The target was a transposase of the PD-(D/E)XK nuclease family. Its binding site combined a helical stretch, a short strand and neighboring loops, mixing charged and hydrophobic side chains.

Target sequence: MINSLQIKLHKGQLDELKDEPASLLSFLNVIFKPLSANYEQLKHALEREFRPEGSPEVTRLNFDRIKFDENTGQGSFRIVLDIDYAFGCEDLVTHKKNQTSEWTFIVDYKLLIINLYSSPFIDSRSTAEEF

Starting nanobody (VHH) binder: EVQLVESGGGLVQPGGSLRLSCAASGFDIELFKMSWVRQAPGKGLEWIGRILTSGTTEYNPSLESLVTISRDNSKNTLYLQMNSLRAEDTATYYCARTSFWYDYDEPKIFMDVWGQGTTVTVSS

Predicted starting complex, target first:
Amino acid sequence: MINSLQIKLHKGQLDELKDEPASLLSFLNVIFKPLSANYEQLKHALEREFRPEGSPEVTRLNFDRIKFDENTGQGSFRIVLDIDYAFGCEDLVTHKKNQTSEWTFIVDYKLLIINLYSSPFIDSRSTAEEF
Amino acid sequence: EVQLVESGGGLVQPGGSLRLSCAASGFDIELFKMSWVRQAPGKGLEWIGRILTSGTTEYNPSLESLVTISRDNSKNTLYLQMNSLRAEDTATYYCARTSFWYDYDEPKIFMDVWGQGTTVTVSS
């Protein structure tokens, strides 16, 4: 299953991304600030991705392995997350740590949006870059 | 196709002023950091300054009092205003698009599109 998100950007966020490229992690943390609508959309998308059975809840979420090409507006990142699963019996809770989800994104500089896509099955370029 | 074309070079007397233009096509200059670079005869490249996407300008400290970078986004054109010109300002002047890619921990910054240059000669 491929999840997709579309997030509206502000001009100042885009300027900071482009003018201060060392702040790319900060850019992701700002657009996915905890308690924001964007964060909840991402959290729900991850919970759908990790839900064959039981009731998953994301309990920790971090970004790493960030790539971005300014000329194309294309990038990728890995999410590292912890998940608690509750199964039909309330006494059974499973804790899974350091689960990963691979995402690609495209920034549209004129429309001021970022489109993000999960890649649960195929992102051969991102996974193939492991040396 | 992505292209930059400089114009406005020529002969100028010491103490004079000159404005160079850099017309861009194939991309919007407001979406990229844009730089001016010069090369005096027999010398290496010298960075003059840049304009950021925000409109903020940054200059080589040794040239800051002599130059002003601006842009007109509606004309997709970058400008370099030079004042109080001296013989050592004789050079070929280039505009360049500054881009980056980010790979895990830090950006790699580079100038990926260059113009052909325009020559400024300051008679001594």

All structures and binding effects described here were computed, not measured. Residues are numbered sequentially along each chain, without an antibody scheme.

## Round 1: L52P/Y104S

Next to the starting design, the L52P/Y104S variant was predicted to bind far worse. In the binder's CDR2, Pro52 only grazed target Asp19, where leucine had packed. In CDR3, Ser104 kept a backbone hydrogen bond to target Ile66 but lost tyrosine's packing against Arg65 and Lys67. Either loss could have been responsible.

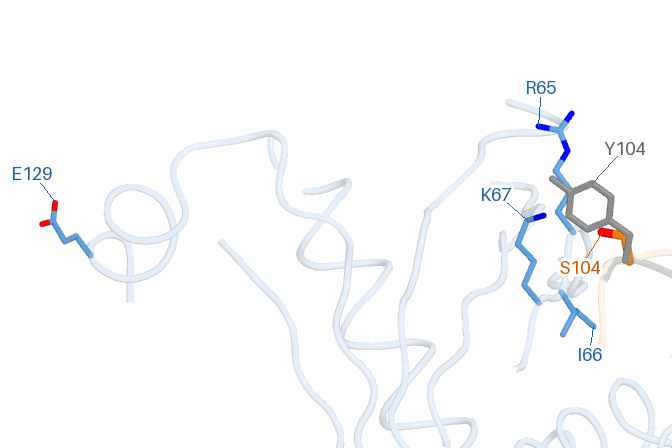
Y104S, with the old side chain gray, the new one orange, and target residues including Arg65, Ile66 and Lys67 blue. Dashes in these pictures mark polar contacts in a single prediction; the text goes by what most predictions agree on, which may be fewer bonds.

## Round 2: D28Y/S54Q

D28Y/S54Q was expected to lower affinity. Binder Tyr28 replaced a salt bridge to target Lys110 with packing, while Gln54 reproduced serine's contacts with target Asp15 and Asp19. The lost charge pair seemed the likelier cause.

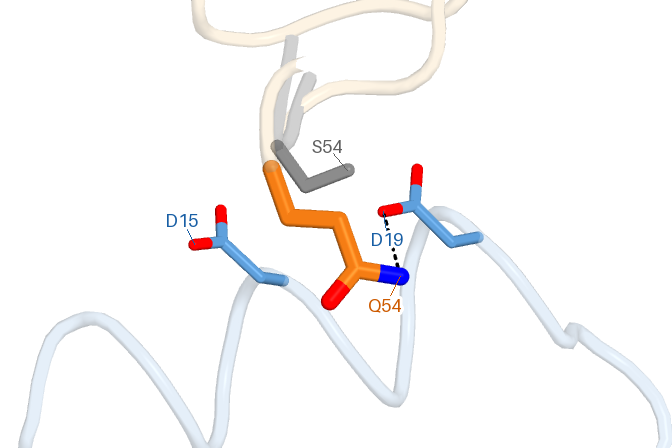
S54Q beside target Asp15 and Asp19.

## Round 3: F100M

F100M was evaluated next and gave a far looser binder in the prediction. Binder Phe100 had nestled among target Lys18, Pro21, Phe68 and Glu70. The variant could not be placed reliably, but flexible methionine may have been a poor substitute for a flat, rigid ring.

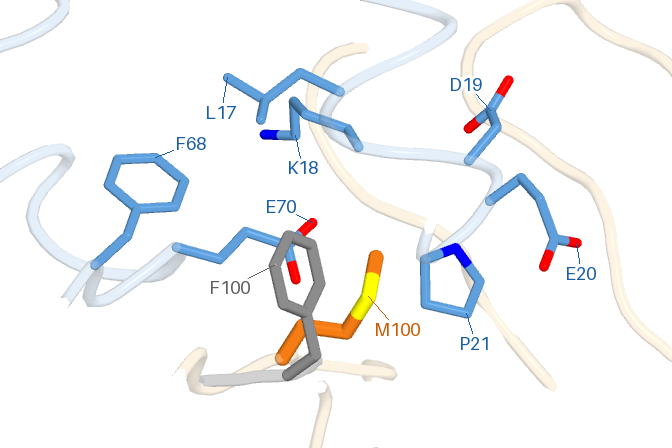
F100M amid target Lys18, Pro21, Phe68 and Glu70.

## Round 4: F32W

For F32W, the computed binding verdict was favorable. In CDR1, Phe32 had rested against target Glu70, and tryptophan's larger ring reached Asn71 too. The broader coverage apparently outweighed a lost contact between binder Pro107 and target Ala22. This variant became the current lead.

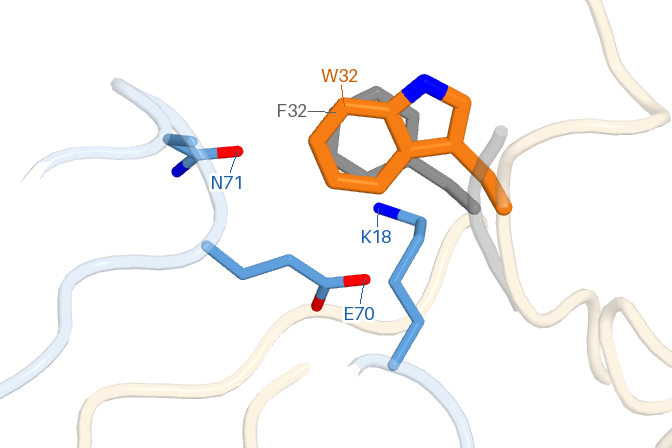
F32W near target Lys18, Glu70 and Asn71.

## Round 5: L31I/W32F

Grafting L31I/W32F onto the current lead loosened its modelled grip. Binder Ile31 kept the backbone hydrogen bond to target Lys18 and added packing against Tyr109, while binder Phe32 still touched target Glu70 and Asn71. These contacts explained little, although undoing the previous gain was a plausible cause.

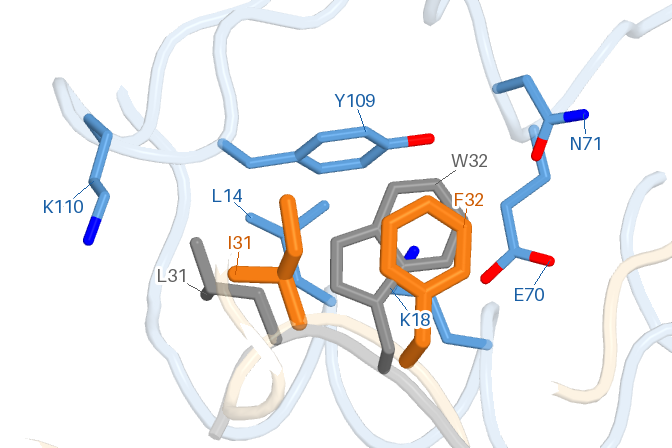
L31I/W32F with target Lys18, Glu70, Asn71 and Tyr109.

## Round 6: F100V/Y104D

Compared with the current lead, F100V/Y104D was predicted to bind far worse. Binder Val100 no longer reached target Lys18, Pro21 or Phe68, and Asp104 gave up packing against target Lys67. The binder shifted, breaking its Asp28 salt bridge to target Lys110. Removing both rings probably left CDR3 poorly seated.

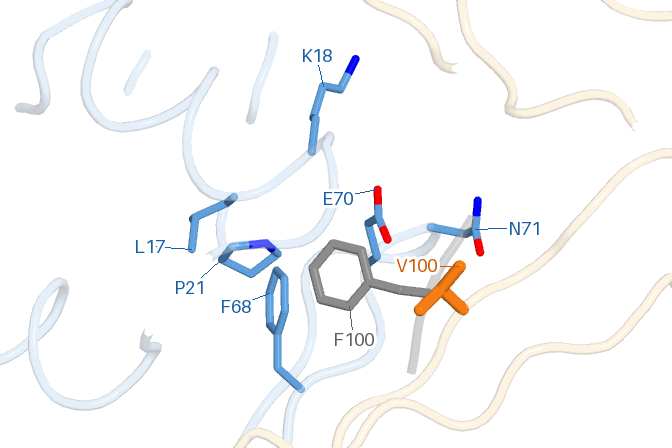
F100V amid target Lys18, Pro21, Phe68 and Glu70.

## Round 7: L52R/F100I

L52R/F100I was expected to lower affinity sharply. Binder Arg52 formed a salt bridge with target Glu20, but Ile100 lost the ring's contacts with target Lys18, Pro21 and Phe68. The binder moved again, suggesting that new charge pairs could not replace a well-fitted aromatic anchor.

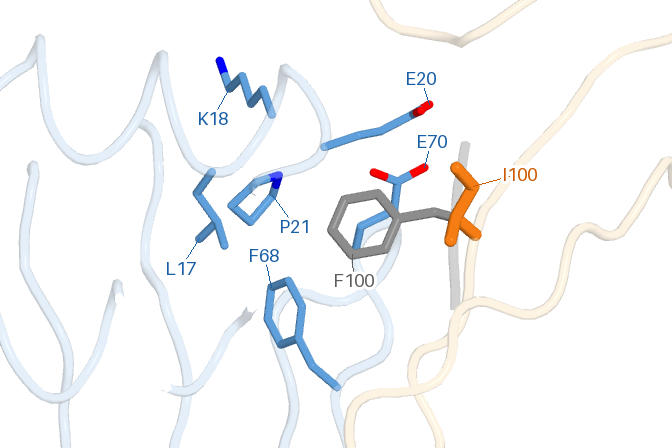
F100I among target Lys18, Glu20, Pro21, Phe68 and Glu70.

## Round 8: T53Y/W101I

With T53Y/W101I, the modelled binder was far looser than the current lead. Binder Thr53 had hydrogen-bonded through its side chain to target Asp15 and Asp19. Tyrosine lost those bonds and lay against target Leu14, Asp15 and Lys18. Binder Ile101 still contacted target Asp69, so suspicion fell mainly on the bulkier residue at 53.

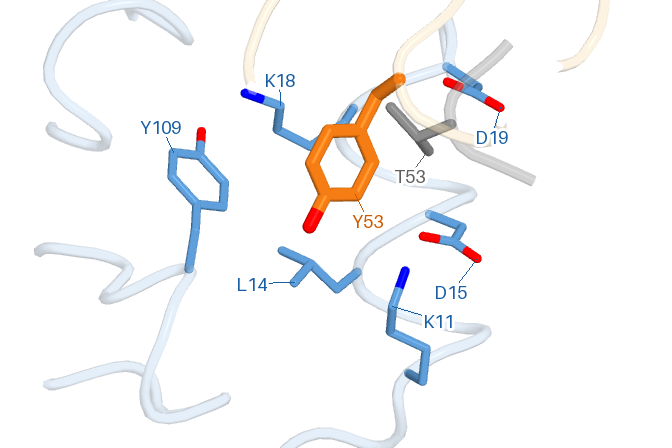
T53Y beside target Leu14, Asp15, Lys18 and Asp19.

## Round 9: L52M/T53E

The predicted verdict on L52M/T53E was strongly unfavorable. Both original residues had packed against target Asp19, and no dependable binding geometry emerged for the variant. Binder Glu53 would plausibly have been repelled by the aspartates that threonine had hydrogen-bonded to.

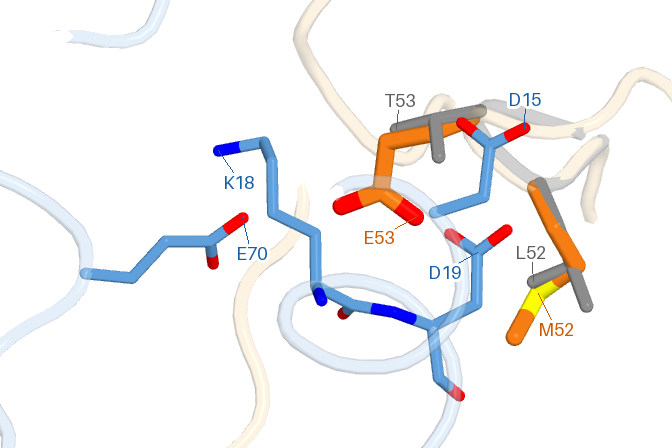
L52M/T53E laid onto the earlier design's pose, near target Asp15, Lys18 and Asp19.

## Round 10: Y104W

Introducing Y104W greatly weakened the current lead's computed grip. Binder Tyr104 had lain along target Arg65 and Lys67, its backbone bonded to that of target Ile66. The variant's placement was uncertain, so a poor fit for the larger ring was only a guess.

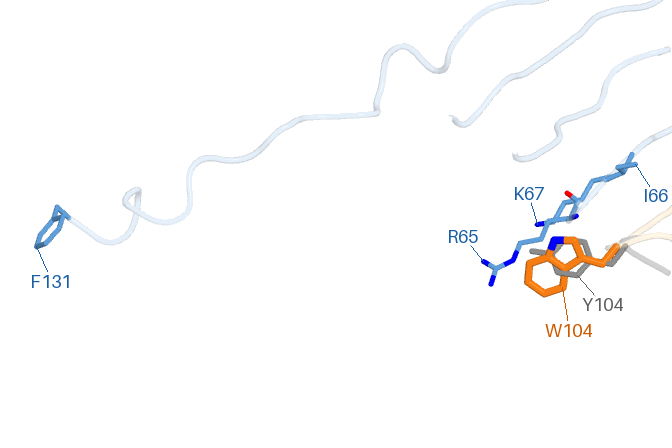
Y104W with target Arg65, Ile66 and Lys67.

## Round 11: E106N/P107I

The E106N/P107I variant was predicted to bind better than the current lead. Binder Pro107 had touched target Pro21, whereas isoleucine covered Ala22 as well, and binder Trp32 gained contact with target Tyr109. Binder position 106 made no lasting contact before or after. Fuller coverage of a nonpolar patch was a reasonable explanation, though neither mutation was tested alone. Both were carried forward.

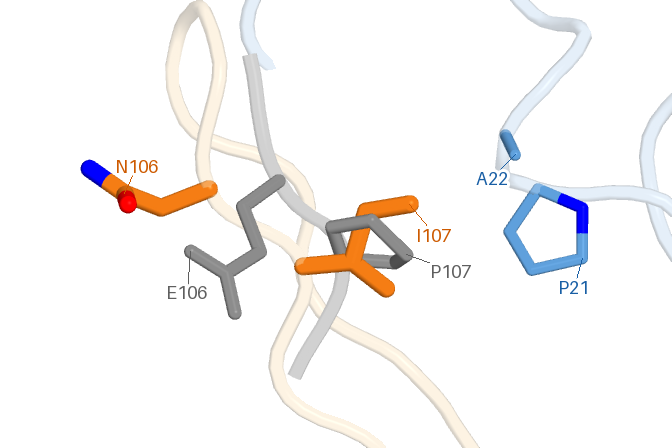
E106N/P107I near target Pro21 and Ala22.

## Round 12: W101N

W101N was expected to leave affinity roughly intact. Binder Trp101 had packed against target Asp69, while asparagine merely brushed that residue and Phe68. The large ring apparently contributed little here. The current lead was retained.

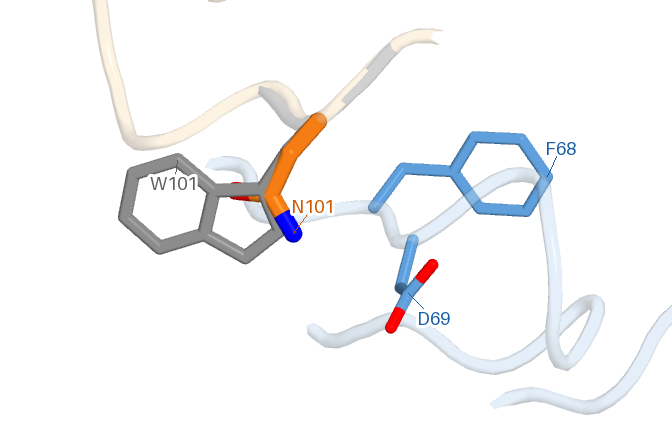
W101N beside target Phe68 and Asp69.

## Round 13: W32R

Evaluating W32R gave a looser predicted binder. Binder Arg32 traded packing against target Glu70, Asn71 and Tyr109 for a salt bridge to Glu70 and a hydrogen bond to Asn71. Meanwhile, binder Lys33 lost its own bridge to that glutamate. Arginine seemingly displaced an existing charge pair while sacrificing the ring's surface.

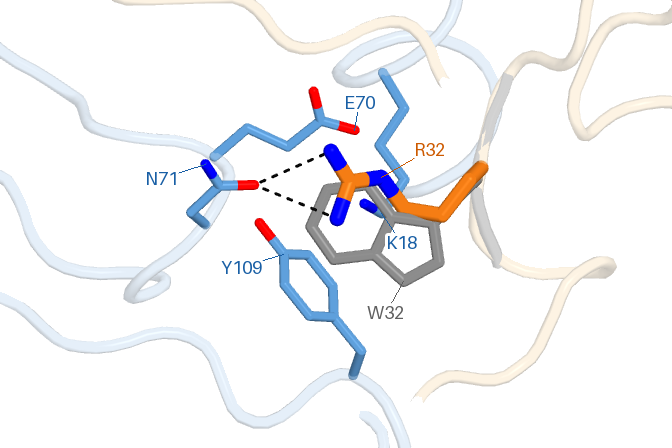
W32R with target Glu70, Asn71 and Tyr109.

## Round 14: T53K/Y102L

For T53K/Y102L, the computed verdict was unfavorable. Binder Lys53 bridged to target Glu70 but abandoned the hydrogen bonds to Asp15 and Asp19. Binder Leu102 kept tyrosine's packing with target Leu24 and Ile66 but missed Pro21. Several CDR1 bonds also disappeared, so the new interactions probably cost more than they returned.

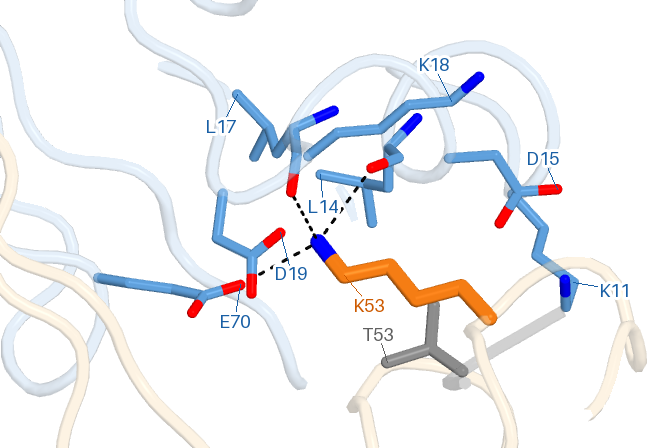
T53K among target Lys11, Asp15, Asp19 and Glu70.

## Round 15: W101L/D105G

Adding W101L/D105G to the current lead improved its modelled grip. Binder Leu101 preserved packing against target Asp69, and Gly105 skimmed target Ile66, whereas aspartate had made no steady contact. The contacts did not explain the gain, though glycine may have let the loop settle more comfortably. Both mutations joined the current lead.

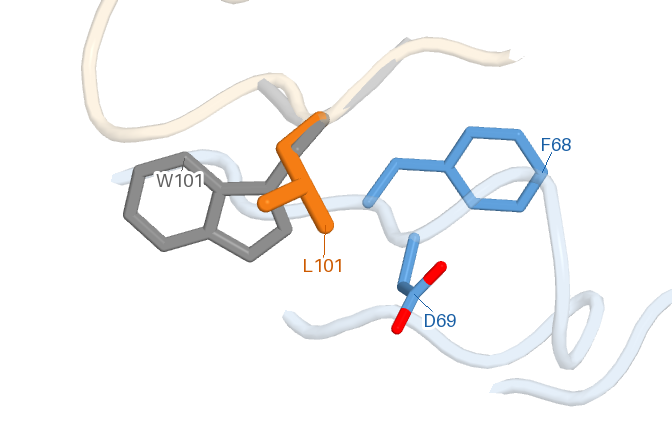
W101L beside target Phe68 and Asp69.

## Round 16: I107W/F110Q

Next to the current lead, I107W/F110Q was predicted to bind far worse. Binder Trp107 touched target Pro21 and Ala22 as isoleucine had, and binder position 110 stayed without a stable contact. The hydrogen bond to target Asn71 passed from binder Asp112 to Arg97. These modest changes left the large drop unexplained, although either mutation might have distorted CDR3.

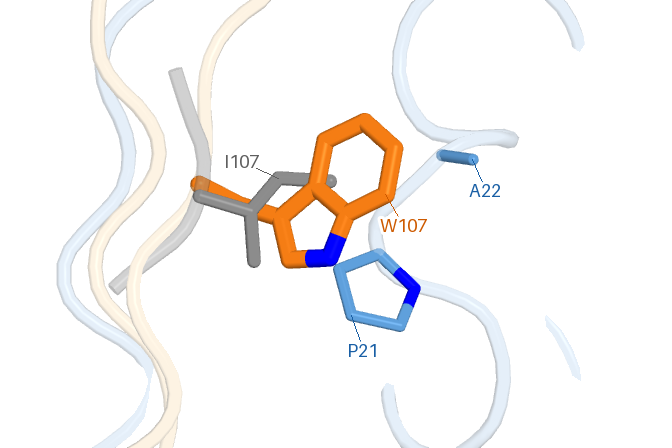
I107W near target Pro21 and Ala22.

## Round 17: K33R

K33R was expected to leave affinity about the same. Like lysine, binder Arg33 hydrogen-bonded to the backbone of target Lys18 and formed a salt bridge with Glu70. Extra packing against target Asp19 brought no evident benefit, and the mutation was not kept.

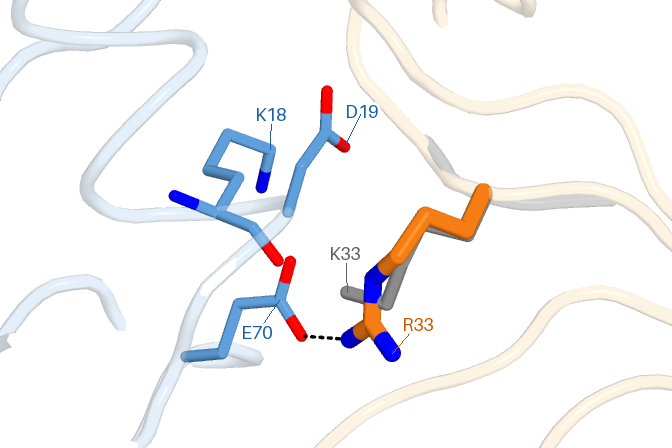
K33R with target Lys18, Asp19 and Glu70.

## What the predictions favored

The best design came from round 15 and carried F32W/W101L/D105G/E106N/P107I. It was predicted to bind far better than the starting nanobody.

Its sequence: EVQLVESGGGLVQPGGSLRLSCAASGFDIELWKMSWVRQAPGKGLEWIGRILTSGTTEYNPSLESLVTISRDNSKNTLYLQMNSLRAEDTATYYCARTSFLYDYGNIKIFMDVWGQGTTVTVSS

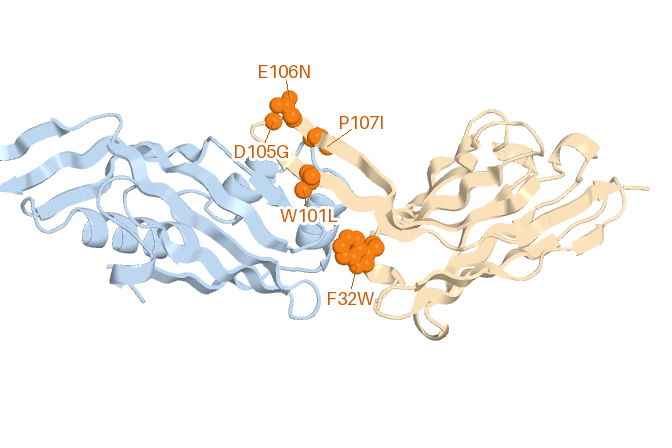
The final complex, with the target pale blue, the binder pale orange and side chains that differ from the start as orange spheres.

The predictions favored an aromatic CDR3 whose backbone hydrogen-bonded to target Ile66, Phe68 and Glu70. Binder Phe100 and Tyr104 had the strongest support, since a single substitution at either was very costly. Tyr102 also looked worth keeping, though it was changed only in a pair.

In CDR1, the preferred arrangement was tryptophan at 32, a positive charge at 33 facing target Glu70, and probably Asp28 opposite target Lys110. In CDR2, the small hydroxyl-bearing Thr53 appeared suited to target Asp15 and Asp19, with Leu52 packed alongside. Room for change lay around the CDR3 anchors, where leucine at 101 with glycine at 105, and asparagine at 106 with isoleucine at 107, helped as pairs.

The predictions argued against aliphatic replacements for binder Phe100, resizing Tyr104, and trading established packing for new salt bridges. On evidence from paired mutations only, they also disfavored bulk or charge at binder position 53, and tryptophan at 107 combined with the loss of Phe110.